The target is a protein from the Parcubacteria group that contains the N-terminal domain of the ATP synthase F1 complex delta/epsilon subunit. The site is a surface of beta strands, where hydrophobic side chains and accessible backbone lie among charged residues, most of them acidic.

The target sequence is: MLRLIVAQVDKTLFEGEITQVTCPGEMGDLTVLSHHAPLVTPLRAGELKIVDHEGVETYIKVTGGILEVGSNTATILL

The binder is a 126-residue nanobody that starts as: QVQLQESGGGLVQAGGSLRLSCAASGSTSSIYAMGWYRQAPGKEREFVAGINVDDIIQYADSVKGRFTISRDNAKNTVYLQMNSLKPEDTAVYYCAVAGRDSARPGRYGLSYVDYWGQGTQVTVSS

The predicted pose of the binder on its target:
């Protein structure tokens, strides 16, 4: 499982355990799963697609931001 | 108090489409999320789709790629476009509304439903 937080400066848009998140990276979409290597990358305008262990898909429109991947965690600052 | 008026249900053949609508009235400024649950005979009511005030959208696994939720903020109305319908989609569909006090991160407002519609029957024949 991967712990995901999607936040703006003073507002959490999503927080929870997920199986994957697909993000609009500069070089195309990237998908983060558990045990993904660490990275920090800017995001372009597009849409986050978040999938949990029950298969529920969550969609969040973004105009940009930063993705930070750590040890079984992902943080997206918009 | 929030009142919900559902419409758009009916009988359709498999492979067909229906569009459900749910209009909210009353104390609508407190609405954080709106969406749809369904209940087939002999089964528990299950989440279908939801949308919140930040336009964050969720779909259950069983309907992804076939159903689309949208809203019209000026009318406090949500729509559920149901395409490629299957007999397994046969159920009573309930509009659901959550207020801000029921909202939670990660579940986007529909884990605790504050107001339910009366339900509209969708029947998909084979």

Residues are numbered sequentially along each chain, without an antibody numbering scheme. Every structure, gain, loss and tie described here comes from computation, and none is measured.

In the starting design, CDR2 lies along a target strand, with binder I57 and Y59 making backbone hydrogen bonds to target Y59 and E57, respectively. Binder I56 rests against target L13 and I60, while binder D54 and K64 form salt bridges with target K11 and E57. CDR3 meets the target stretch from T12 to E15. This design is the first current lead, and each mutant is made from the current lead and compared with it.

What happens when the binder takes I57→T and Y59→L in CDR2 together with G106→I in CDR3?

The mutant ranks about level with the starting design, which stays the current lead. Binder T57 and L59 keep the backbone hydrogen bonds to the target strand, and L59 lies against target Y59 as the tyrosine does. Position 106 loses its backbone bond to target E15 and finds no lasting replacement. The edits may each matter little, or their effects may cancel.

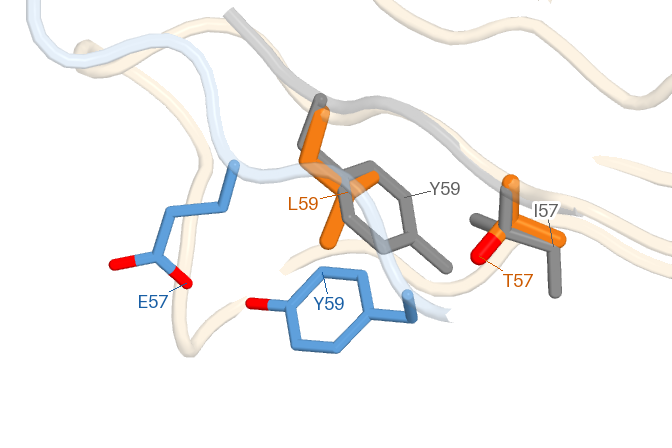
Binder edits Y59→L and I57→T are shown near target E57 and Y59, with old side chains in gray, new ones in orange and target residues in blue. Each close-up shows one of several predicted models, with close polar atoms joined by dashes; the text follows the consensus of the predictions, so the two can differ.

How does G109→S in the binder's CDR3 fare?

It is predicted to bind better and becomes the current lead. Neither glycine nor serine holds a contact with the target here, so the contacts do not explain the gain. Serine allows fewer backbone conformations than glycine and might steady the loop.

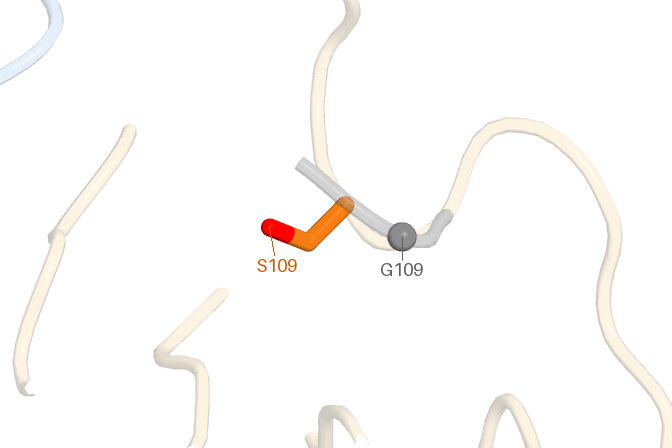
The binder edit G109→S is shown, with no target residue near enough to draw.

What comes of combining I57→Y and Q58→A in the binder's CDR2 with V113→I in CDR3?

This mutant ranks higher, and all three edits are carried forward. Binder Y57 keeps the backbone bond to target Y59, and it now also packs against that residue and hydrogen bonds to target E47. Tyrosine suits such a spot, offering a broad ring with a polar tip.

Binder A58 gives up the glutamine's hydrogen bond to target T58 but still sits against it, and binder framework residue F47 gains contact with target V56. Position 113 has no lasting target contact before or after. The CDR2 changes are a plausible source of the gain, though no single edit can be credited.

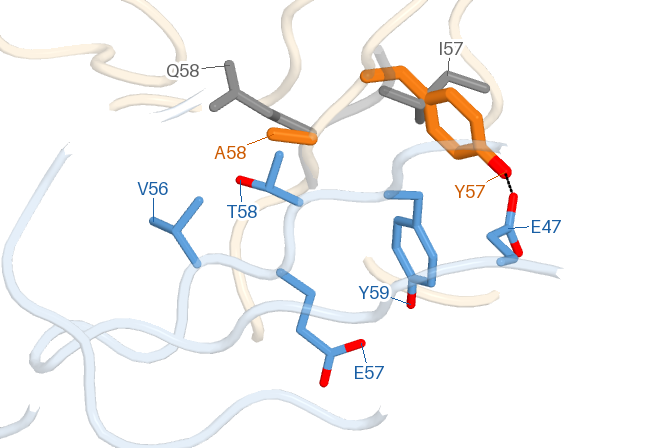
Binder edits I57→Y and Q58→A appear with target E47, V56, E57, T58 and Y59.

What is the effect of Y108→F, which removes a hydroxyl from the binder's CDR3?

The edit is predicted to be beneficial and joins the current lead. Although Y108 touches target L13 and F14 in the starting design, it has no persistent target contact by this stage, and neither does F108. Elsewhere, binder D54 gains packing against target L13. Any benefit therefore seems indirect, perhaps arising from how the loop settles.

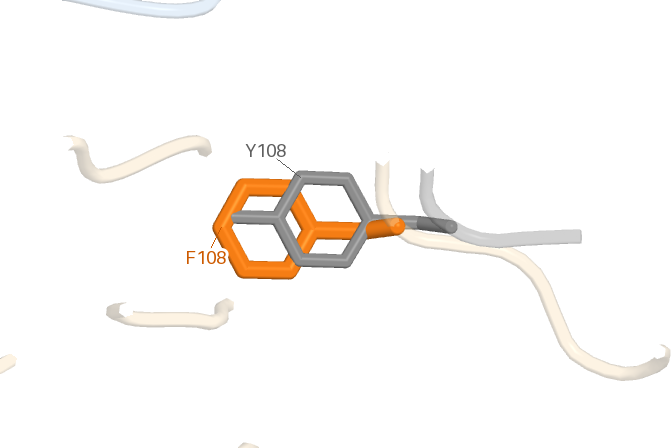
The binder edit Y108→F is shown without target residues, as none is close enough.

How does the interface respond to G106→Y in the same loop?

The mutant scores below the current lead and is dropped. In the current lead, the backbone partner of binder G106 is target L13, and tyrosine trades that hydrogen bond for packing against target F14. Binder P105 also loses its backbone bond to target E15, while binder R107 and D54 lose their packing against target F14 and L13. A large ring probably keeps the loop from lying close along the strand.

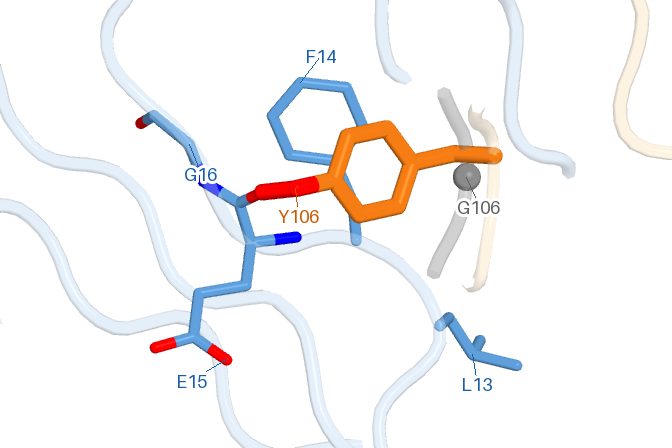
Binder G106→Y is drawn beside target L13, F14, E15 and G16.

Where do Y57→F and Y59→R in CDR2, made with P105→N in CDR3, leave the binder?

It is predicted to bind far worse, and none of the edits is kept. Binder F57 retains its backbone bond and packing with target Y59 but lacks the hydroxyl to bond with target E47. Binder R59 keeps its backbone bond and adds a hydrogen bond to target Y59. N105 preserves the proline's contacts with target T12, F14 and E15, while binder D54 no longer packs against target L13.

These modest changes hardly explain so large a drop. Losing the rigidity of proline could contribute, but the effects of the edits cannot be separated.

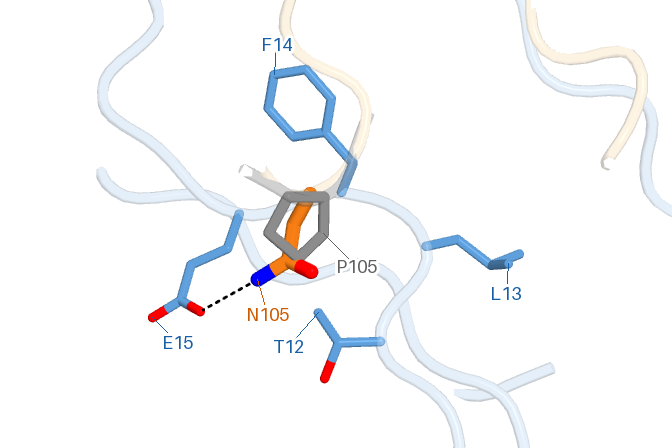
Binder P105→N is shown with target T12, L13, F14 and E15.

What does Y59→L in the binder's CDR2 do on its own?

It is predicted to be neutral, so the current lead stands. Leucine makes the same backbone hydrogen bond to target E57, an interaction that needs no aromatic ring. The bond between binder Y57 and target E47 disappears without an evident penalty, which suggests that it is dispensable.

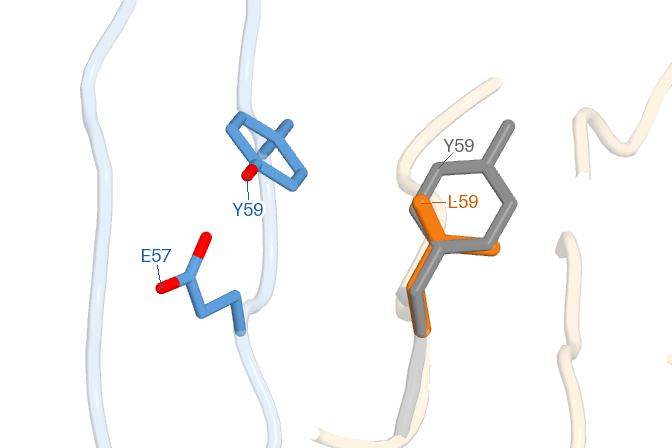
Binder Y59→L appears next to target E57 and Y59.

And what of the same swap two residues earlier in the binder, Y57→L?

This mutant ranks lower, and tyrosine stays. Leucine preserves the backbone bond to target Y59 but loses both the packing against that residue and the hydrogen bond to target E47. Since the previous mutant sheds the E47 bond at no clear cost, the missing ring contact is the likelier cause.

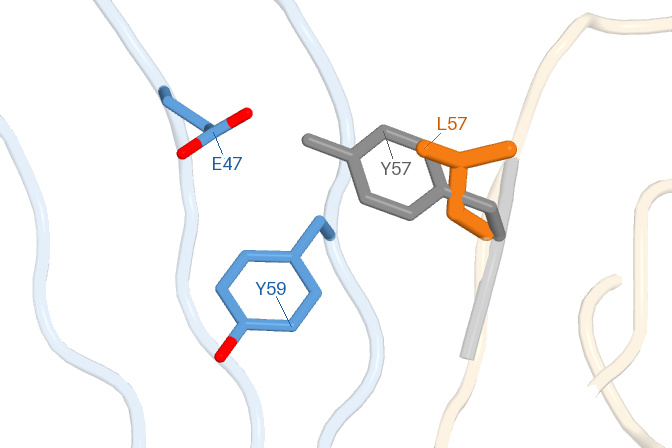
Binder Y57→L is drawn with target E47 and Y59.

How does R107→F in the binder's CDR3 compare with the current lead?

The edit is predicted to be deleterious and is not adopted. Arginine lies against target F14, whereas phenylalanine contacts target E15 and G16 instead. A long, positively charged side chain plausibly suits an aromatic ring in acidic surroundings better than a second ring does.

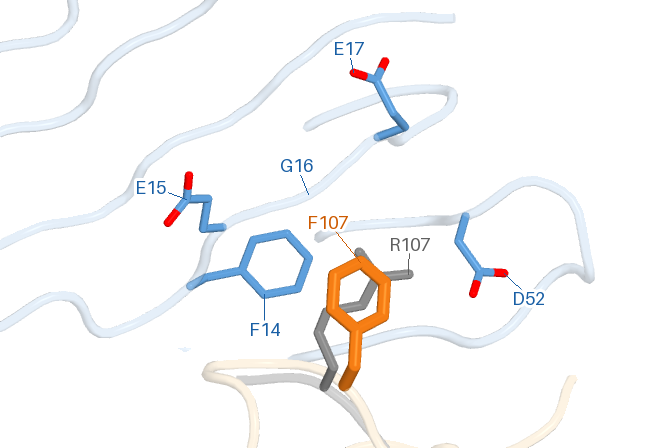
Binder R107→F is shown among target F14, E15, G16, E17 and D52.

What follows from Y59→F in the binder's CDR2?

The mutant scores about the same as the current lead, which is retained. The backbone hydrogen bond to target E57 is present with either residue, so the tyrosine hydroxyl appears to add little here.

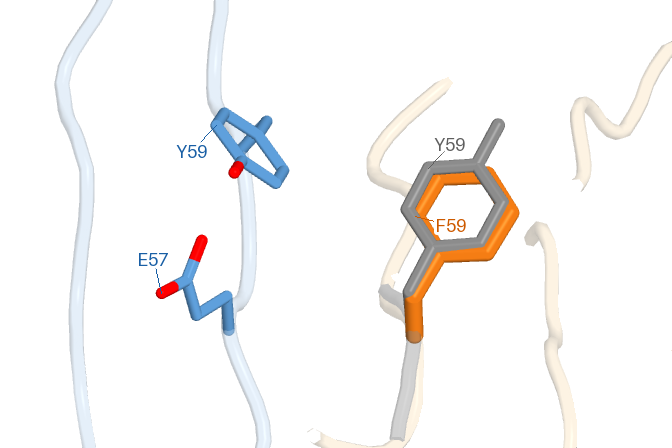
Binder Y59→F is pictured alongside target E57 and Y59.

What if the binder receives Y32→H in CDR1, Y59→T in CDR2 and R107→D in CDR3?

The combination is predicted to bind worse and is set aside. Binder H32 loses the tyrosine's glancing contact with target L13, and T59 keeps the backbone bond to target E57. D107 no longer engages target F14, the backbone bonds from binder P105 and G106 to target E15 and L13 vanish, and binder D54 comes away from L13. Repulsion between the aspartate and the acidic surface could dislodge CDR3, although this mutant does not isolate that edit.

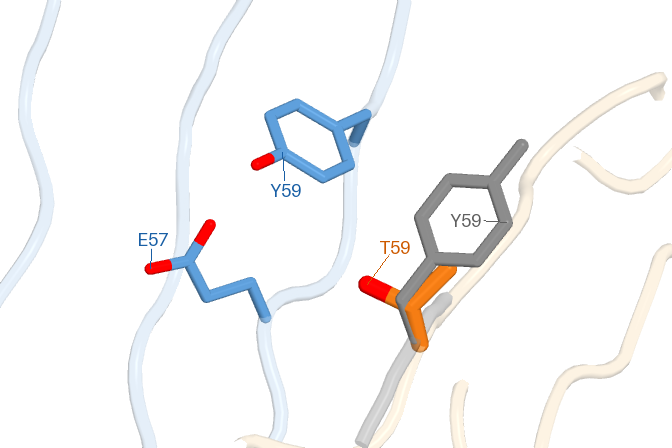
Binder Y59→T is shown near target E57 and Y59.

How does R107→N rank as a single edit to the binder?

It ranks lower, so arginine remains. The shorter, uncharged asparagine loses the contact with target F14, and binder P105 loses its backbone bond to target E15. Every replacement tried at 107 gives up F14, which suggests that the arginine's packing there helps hold the loop in place.

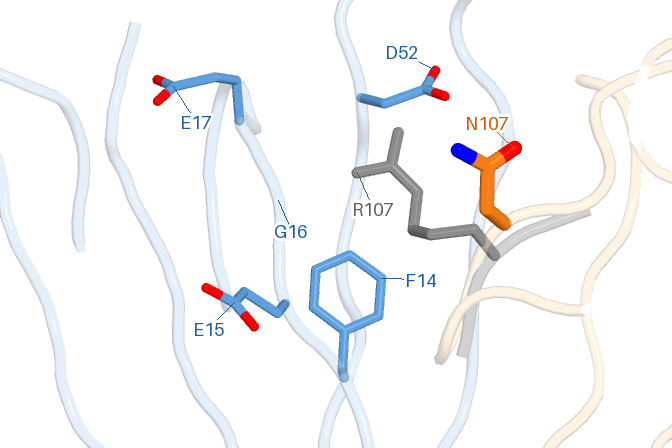
Binder R107→N appears with target F14, E15, G16, E17 and D52.

What does G106→F do in the binder's CDR3?

It is predicted to be deleterious, and glycine is kept. Phenylalanine only grazes target L13 in place of the backbone bond. As with tyrosine, binder P105 loses its bond to target E15, and binder R107 and D54 lose their packing against target F14 and L13.

Aromatic bulk seems incompatible with this arrangement of the loop. The earlier mutant containing G106→I holds level, but it carries other edits and starts from a loop with different contacts.

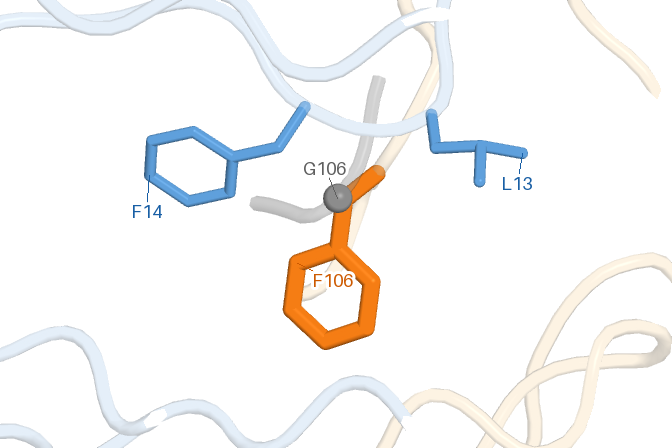
Binder G106→F is drawn beside target L13 and F14.

What is the result of I56→N in the binder's CDR2?

The mutant scores far below the current lead and is discarded. Isoleucine spans target L13 and I60, while asparagine touches only I60. The packing of binder D54 against L13 and the bond from binder P105 to target E15 are lost too. A polar amide probably fits poorly in this hydrophobic patch, where it would shed water without gaining hydrogen bond partners.

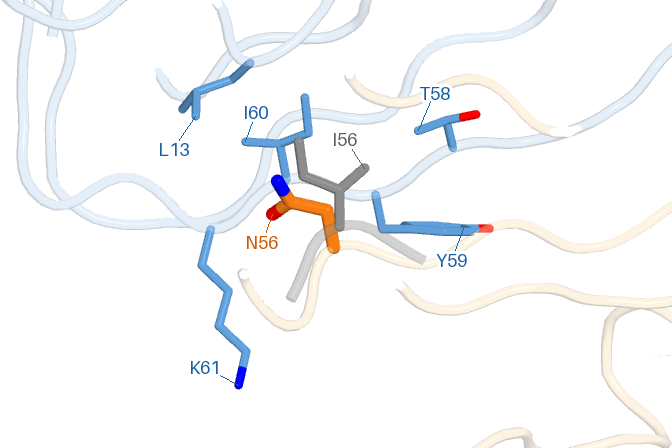
Binder I56→N is shown with target L13, T58, Y59, I60 and K61.

How does A58→L, a little further along the binder's CDR2, turn out?

It is predicted to bind far worse, so alanine stays. Leucine keeps the contact with target T58 and also reaches target V56, yet in CDR3 binder P105 loses its bond to target E15 and R107 leaves target F14. The larger, branched side chain may shift the binder enough to loosen the other part of the interface. Size alone may not be the issue, since the starting design accommodates a flexible glutamine here.

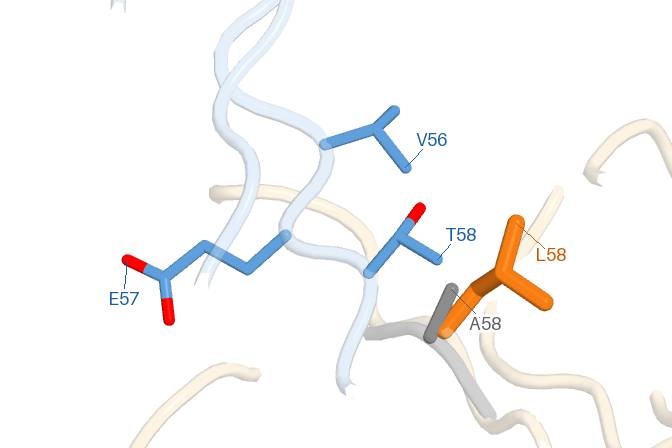
Binder A58→L is pictured with target V56, E57 and T58.

What happens with I56→V in the binder?

The edit is predicted to be neutral, leaving the current lead unchanged. Like asparagine, valine keeps the contact with target I60 and loses the one with target L13, but it remains hydrophobic and the neighboring contacts survive. The contrast suggests that nonpolar character matters more here than reaching L13.

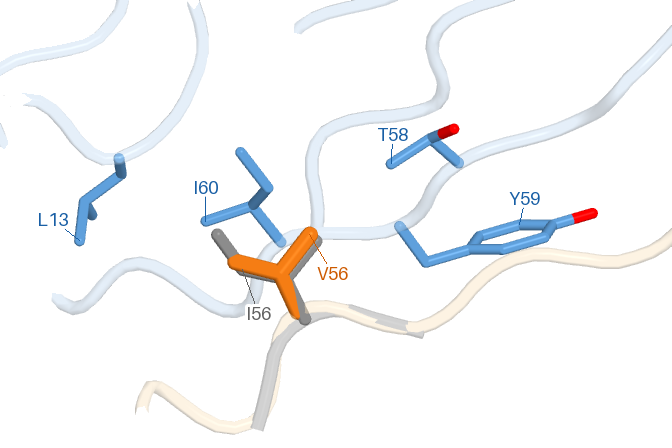
Binder I56→V appears beside target L13, T58, Y59 and I60.

Which design ranks highest overall?

It is the one carrying I57→Y, Q58→A, Y108→F, G109→S and V113→I. It ranks far above the starting design, and its interface is predicted with confidence.

Its sequence is: QVQLQESGGGLVQAGGSLRLSCAASGSTSSIYAMGWYRQAPGKEREFVAGINVDDIYAYADSVKGRFTISRDNAKNTVYLQMNSLKPEDTAVYYCAVAGRDSARPGRFSLSYIDYWGQGTQVTVSS

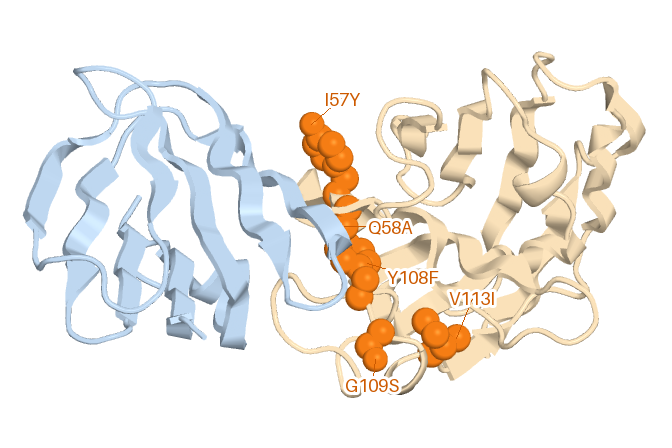
The whole final complex is shown with the target in pale blue, the binder in pale orange and the side chains that differ from the start as orange spheres.

What does this target want from a binder?

The predictions favor backbone pairing at two places, CDR2 with target E57 and Y59, and CDR3 with target L13 and E15. In CDR2, they favor a hydrophobic isoleucine or valine at 56 against target I60, a tyrosine at 57 whose ring meets target Y59, and alanine over leucine at 58. Binder position 59 works mainly through its backbone and accepts tyrosine, phenylalanine or leucine. Around this core, binder F47 and D61 rest against target V56 and G55, and binder D54 and K64 form salt bridges with target K11 and E57, though no mutant tests these positions.

In CDR3, the favored arrangement has P105 against target T12 and F14, glycine at 106, and arginine at 107 against F14. Phenylalanine at 108 and serine at 109 are preferred despite making no lasting target contact. The predictions argue against a polar residue such as asparagine at binder position 56, leucine at 57 or 58, an aromatic ring at 106, and giving up the arginine at 107.